# Mutating a nanobody against a bacterial peptidase S26 domain

The surface this nanobody covered was built mostly from β-strands, with hydrophobic side chains lying among charged ones. It belonged to a bacterial peptidase S26 domain-containing protein. The binder's CDR3 paired with the target backbone, while CDR1, CDR2 and part of the framework touched the surrounding surface.

Target sequence: MFKVFEVSGYSLYPLLKEAERIFCIKVFSFSSLKPLDIVVFYKEPQGLMIKQIKSIDQEQYFVVGTNADSIDSRDFGTISKNEIKYKLLFKF

Starting nanobody: QVQLVESGGALVQPGGSLRLSCAASGFTYPIKVMSWYRQAPGKEREWVAAIDTDRSSTSYEDSVKGRFTISRDDARNTVYLQMNSLKPEDTAVYYCARVVIYDDWVYEYWGQGTQVTVSS

All structures and binding outcomes here were computed predictions, with nothing measured experimentally. Each step mutated the incumbent, meaning the best design so far. Numbering is sequential along each chain rather than by an antibody scheme, and residues are the binder's unless labelled as the target's.

## Step 1: R55T/Y102A/D104R

Arg55 hydrogen-bonded to the backbone of target Ala19 and Phe92, and Tyr102 rested on target Ser8 and Gly9. Asp104 hydrogen-bonded to target Ser11, Leu12 and Ile50 and formed a salt bridge with target Lys51. Predicted binding was greatly reduced, and no reliable complex emerged. Arg104 may have repelled the target lysine, although its effect was not isolated.

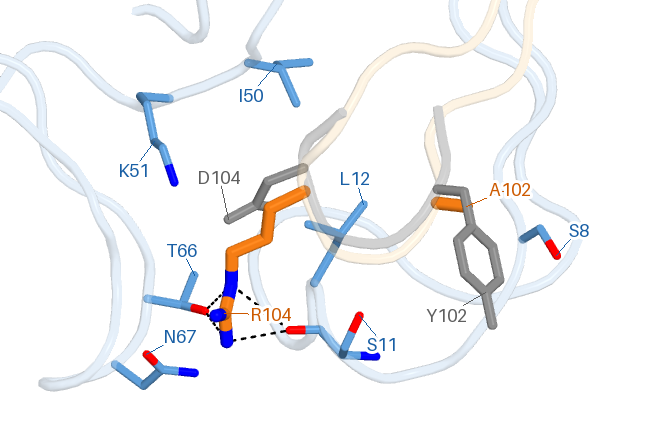
D104R and Y102A near target Ser8, Ser11 and Lys51, with old side chains gray, new ones orange and target residues blue. The close-ups each come from a single predicted structure, whose polar contacts are dashed; the discussion ignores those that don't recur across predictions.

## Step 2: R98N/D104W/V106Y

Arg98 paired with target Glu6 and Asp104 with target Lys51, while Val106 sat against target Phe5, Val40, Leu48 and Met49. The predicted effect was strongly negative, leaving the pose uncertain. Lost charge pairing and crowding by the aromatic rings were both plausible causes.

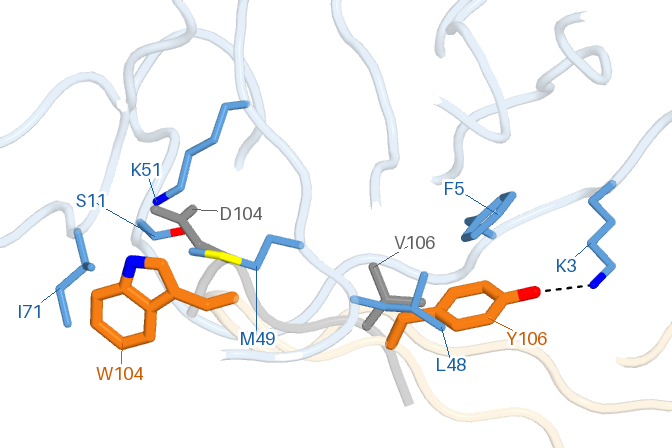
D104W and V106Y beside target Phe5, Leu48, Met49 and Lys51.

## Step 3: K32H/D54Y/I101S

Lys32 formed a salt bridge with target Glu18, Asp54 grazed target Arg21, and Ile101 nestled among target Phe5, Val7, Ile22 and Ile50. This was a much poorer predicted binder, without a dependable pose. A small, polar serine probably covered that hydrophobic patch badly, though the other mutations could have contributed.

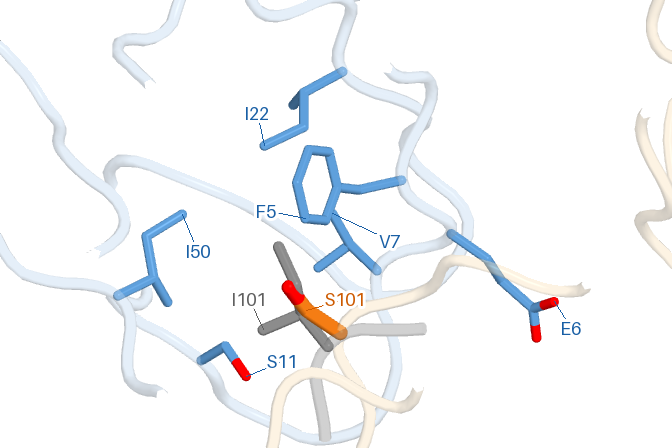
I101S laid onto the incumbent's pose, near target Phe5, Val7, Ile22 and Ile50.

## Step 4: V33H/D103N/D104F

Val33 touched target Glu6 and Arg21, the Asp103 backbone bonded to target Ser11, and Asp104 held its polar network around target Lys51. The combination was predicted to be highly deleterious. Its contacts could not be trusted, but phenylalanine would offer neither aspartate's charge nor its side-chain hydrogen bonding.

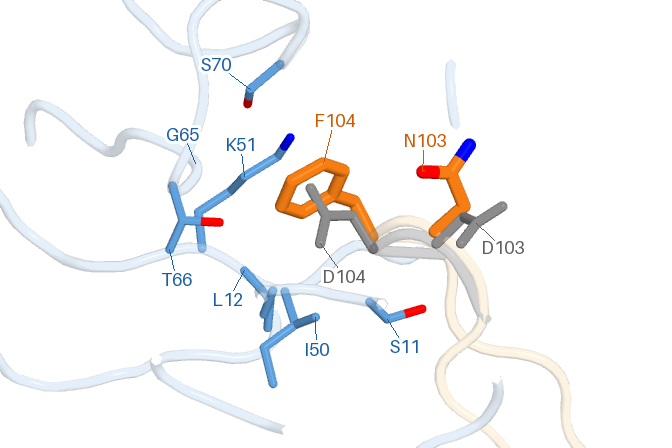
D104F and D103N with target Ser11, Leu12 and Lys51.

## Step 5: Y29W/E108I

Tyr29 in CDR1 had no consistent target contact, whereas Glu108 in CDR3 formed a salt bridge with target Lys3. The mutations were predicted to weaken binding, and the placement became uncertain. Losing that salt bridge was the simplest explanation.

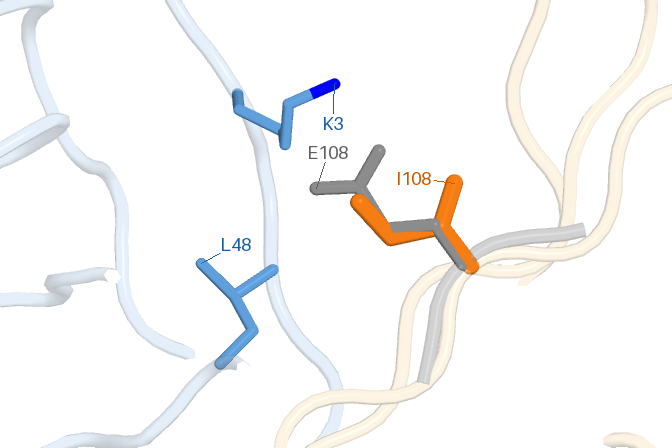
E108I next to target Lys3 and Leu48.

## Step 6: Y102S/V106L

Tyr102 lay over target Ser8 and Gly9, and Val106 combined hydrophobic packing with a backbone bond to target Leu48. Predicted binding was sharply reduced, with no convincing pose. Either the missing ring or leucine's different shape might have unsettled CDR3.

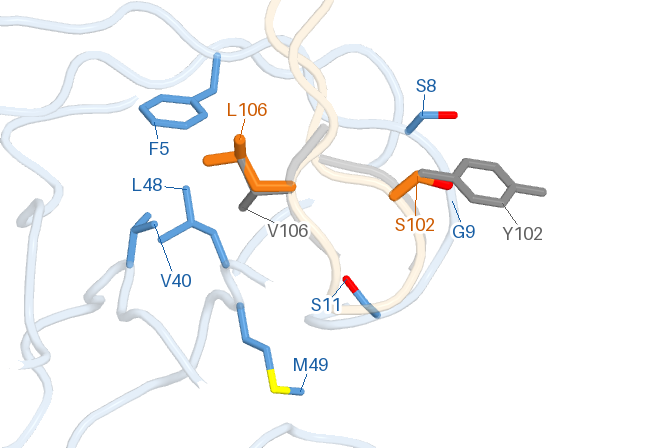
V106L and Y102S near target Phe5, Ser8, Gly9 and Leu48.

## Step 7: I101R

Ile101 occupied the hydrophobic patch around target Phe5 while its backbone paired with target Glu6 and Ser8. This mutation alone was predicted to weaken binding severely, and the starting design remained the incumbent. No trustworthy pose was found, probably because a long, charged side chain was costly to bury there.

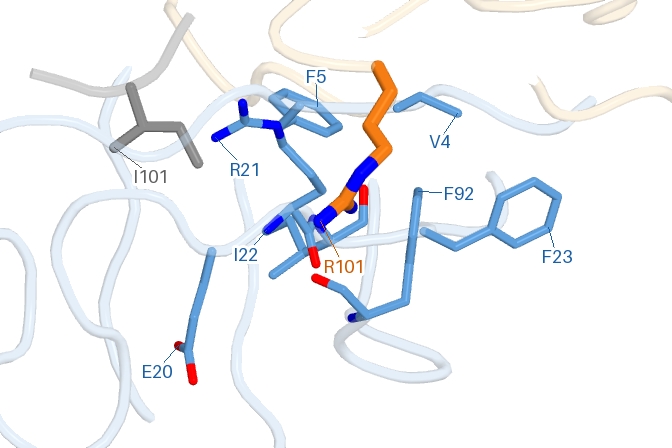
I101R laid onto the incumbent's pose, with target Phe5, Arg21 and Ile22.

## Step 8: K32R/W105Y

Lys32 in CDR1 touched target Glu6 and paired with target Glu18, while Trp105 in CDR3 leaned on target Gly47 and Met49. Predicted binding was improved, and this variant became the incumbent.

Arg32 lay against target Glu6 and Ala19 without the old salt bridge, and Tyr105 met target Gln46 and Met49. Elsewhere, Asp52 gained packing against target Arg21, Arg55 lost its bonds to the target backbone, and Val106 left target Val40. A better overall fit may have outweighed those losses, but this step could not apportion the credit.

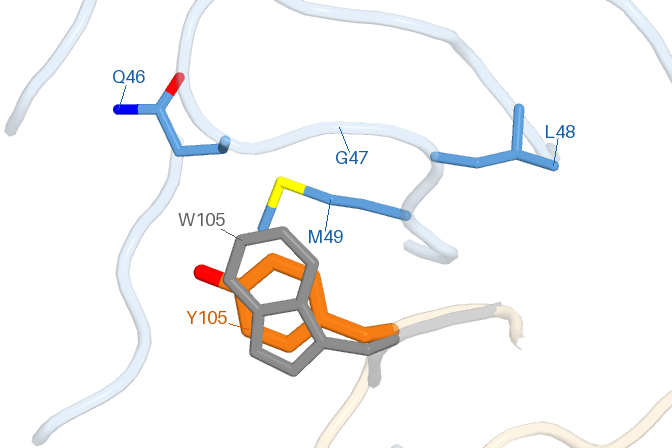
W105Y beside target Gln46, Gly47, Leu48 and Met49.

## Step 9: R32N/S59V/E108Y

Arg32 contacted target Glu6 and Ala19, Ser59 brushed target Phe92, and Glu108 paired with target Lys3. The predicted effect was large and negative, and the binder could not be placed reliably. A shorter residue 32 and an uncharged residue 108 were both plausible liabilities.

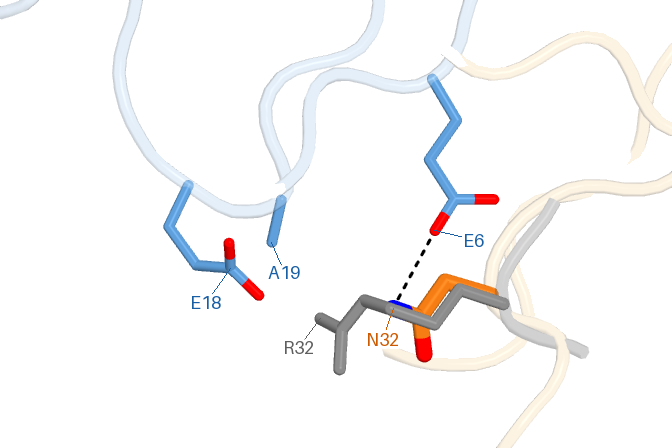
R32N near target Glu6, Glu18 and Ala19.

## Step 10: V99L/D104Q/V106F

Val99 touched target Lys3 and Phe5, Asp104 paired with target Lys51, and Val106 shared a backbone bond with target Leu48. The result was a poorer predicted binder.

Leu99 additionally reached target Val4, and Phe106 reached target Val40 and Ile50 but lost the backbone bond. Gln104 only skimmed the surface, and Ile101 lost contact with target Val7 and Ile22. Extra packing and new hydrogen bonds elsewhere apparently could not make up for the loosened CDR3 anchors.

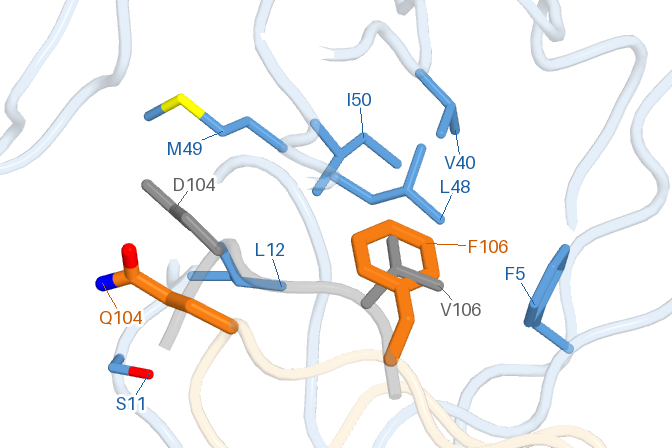
D104Q and V106F among target Phe5, Ser11, Val40 and Leu48.

## Step 11: R32K

Arg32 rested on target Glu6 and Ala19, and this reversion left Tyr105 in place. It was predicted to be deleterious. Lys32 recovered the salt bridge to target Glu18 and Arg55 regained its bonds to the target backbone, while Asp52 lost packing against target Arg21. The comparison isolated a preference for arginine, perhaps through how it seated the neighbouring CDR2.

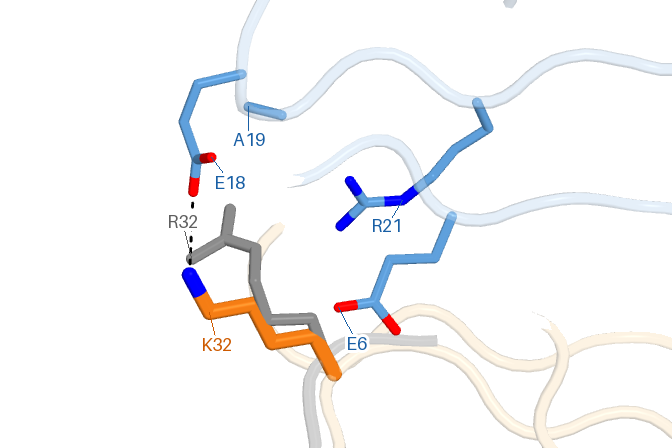
R32K with target Glu6, Glu18, Ala19 and Arg21.

## Step 12: V100I/V106I

Val100 lay against target Glu6, and Val106 against target Phe5, Leu48 and Met49. Predicted binding was greatly reduced. Ile106 added target Val40 and Ile50, Ile100 kept only glancing contacts, and Val33 lost its backbone hydrogen bond to target Glu6. These modest changes did not explain so large a drop.

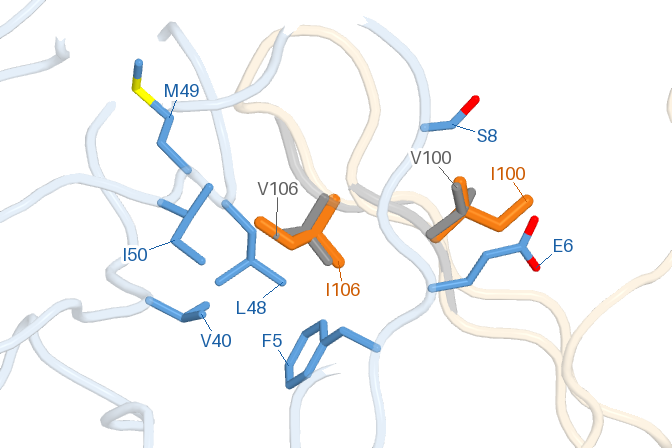
V106I and V100I near target Phe5, Glu6, Val40 and Leu48.

## Step 13: V33Y/V100H/D104V

Val33 and Val100 both touched target Glu6, while Asp104 engaged target Ser11, Leu12, Ile50 and Lys51. The variant was a far poorer predicted binder and had no credible pose. Rings may have crowded target Glu6, and valine could not replace aspartate's charge.

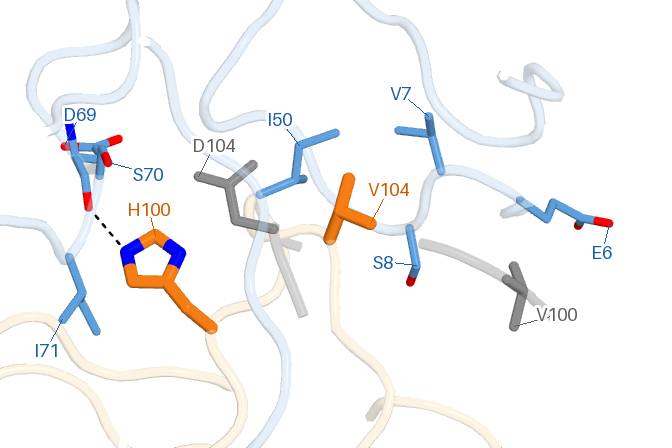
D104V and V100H beside target Glu6, Ser8 and Ile50.

## Step 14: S35E/I101M/D104S

Ser35 made slight contact with target Val4, Ile101 covered the patch around target Phe5, and Asp104 paired with target Lys51. The set was predicted to be strongly deleterious, with an unresolved pose. Possible causes included an acid beside a hydrophobic target residue, methionine's flexibility and the missing salt bridge.

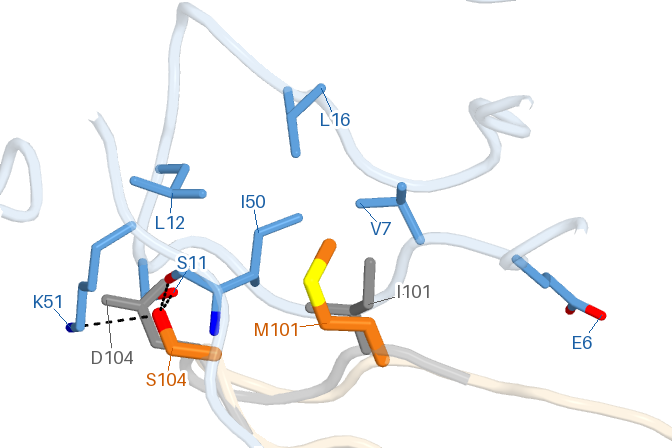
D104S and I101M with target Val7, Ser11, Ile50 and Lys51.

## Step 15: S57D

Ser57 in CDR2 only just reached target Arg21. The mutation was predicted to strengthen binding and joined K32R/W105Y in the incumbent. Asp57 formed a salt bridge with that arginine, which already paired with Asp52. With no other contact changes, this interaction was the likely source of the gain.

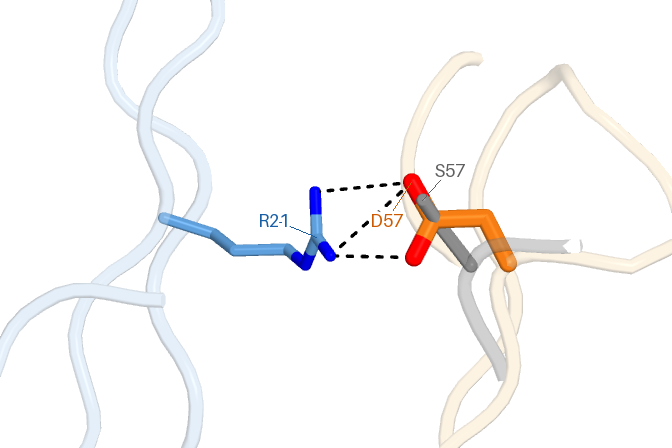
S57D next to target Arg21.

## Step 16: V33L/V99H/Y102R

Val33 touched target Glu6 and Arg21, Val99 touched target Lys3 and Phe5, and Tyr102 rested on target Ser8. The predicted effect was positive, and all three mutations were carried forward.

Leu33 extended its packing to target Val4 and Phe5. His99 kept target Phe5 and the backbone pairing with target Glu6 but left target Lys3, and Arg102 added a hydrogen bond to target Ser8. Ser59, Val106 and Glu108 also gained packing, although Ile101 lost target Val7. Fuller strand coverage and the new hydrogen bond could each have helped.

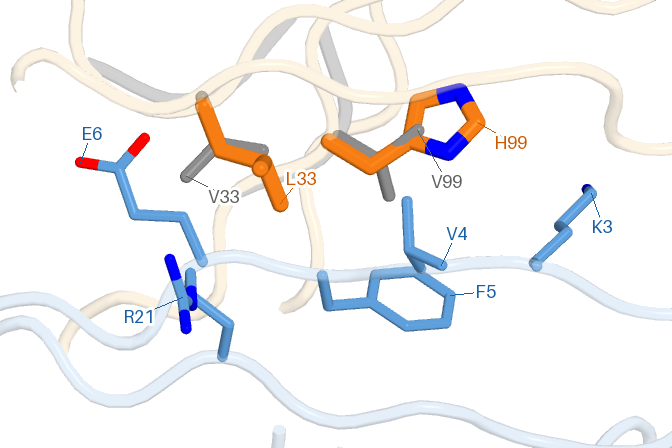
V33L and V99H along target Lys3, Val4, Phe5 and Glu6.

## Step 17: D57N

Asp57 formed a salt bridge with target Arg21. Swapping it for the amide was predicted to be roughly neutral, so the incumbent stayed. Asn57 hydrogen-bonded to the same arginine, and Arg32 gained a salt bridge with target Glu18. Either a polar contact sufficed at position 57, or the new pairing compensated.

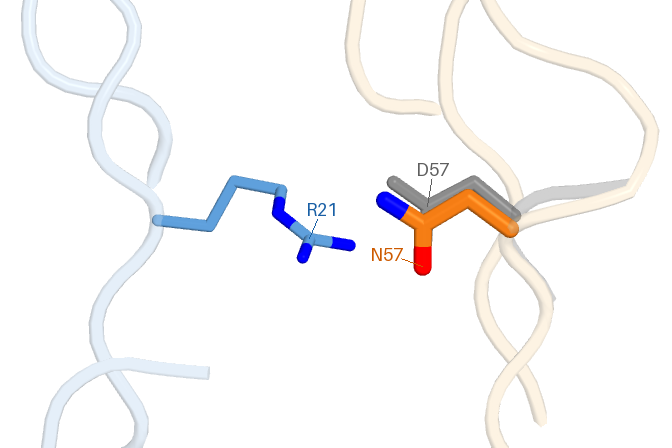
D57N beside target Arg21.

## Step 18: L33V/D57E

Leu33 spanned target Val4, Phe5, Glu6 and Arg21, while Asp57 paired with that arginine. Predicted binding was reduced, and neither mutation was kept. Glu57 preserved the salt bridge, but Val33 no longer reached target Val4 or Phe5, and Ser59 and Glu108 lost packing. The smaller residue 33 seemed the likelier cause, though glutamate's extra length could have mattered.

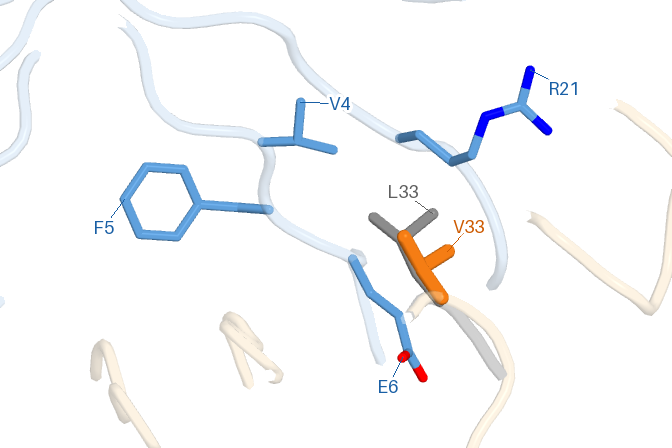
L33V near target Val4, Phe5, Glu6 and Arg21.

## The final design and the target's preferences

The best design carried K32R/V33L/S57D/V99H/Y102R/W105Y and was a far better predicted binder than the start, with a confidently modelled interface.

Final nanobody: QVQLVESGGALVQPGGSLRLSCAASGFTYPIRLMSWYRQAPGKEREWVAAIDTDRSDTSYEDSVKGRFTISRDDARNTVYLQMNSLKPEDTAVYYCARHVIRDDYVYEYWGQGTQVTVSS

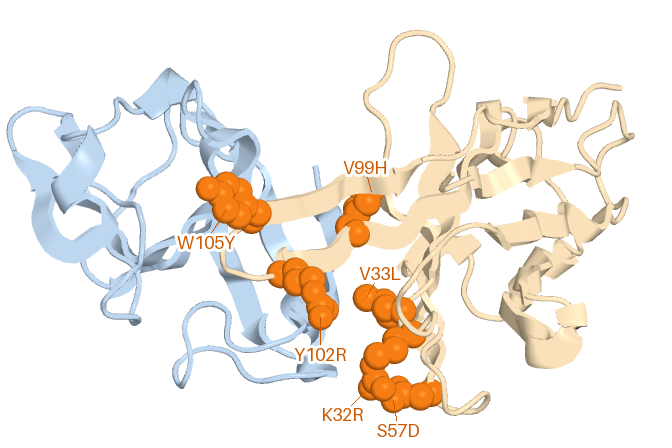
The whole final complex, with the target pale blue, the binder pale orange and side chains that differ from the start as orange spheres.

The predictions favored a CDR3 that kept its backbone pairing with target Glu6, Ser8, Leu48 and Ile50. Ile101 and Val106 supplied branched hydrophobic side chains around target Phe5, while Arg98, Asp104 and Glu108 matched the charges of target Glu6, Lys51 and Lys3. Framework Tyr37 and Trp47 covered the start of the target's first strand, but were never varied.

Around that core, the clearest preferences were arginine over lysine at position 32, and aspartate at 57 facing target Arg21, with asparagine about as good. Leu33, His99, Arg102 and Tyr105 were favored only as parts of combinations.

The predictions argued most directly against arginine at 101. They also disfavored every variant that otherwise replaced Ile101, removed the acid at 104 or 108, enlarged Val100 or Val106, or put a ring at 33, although those mutations always came with others. Overall, they favored keeping the CDR3 anchors intact while adding packing and polar contacts beside them.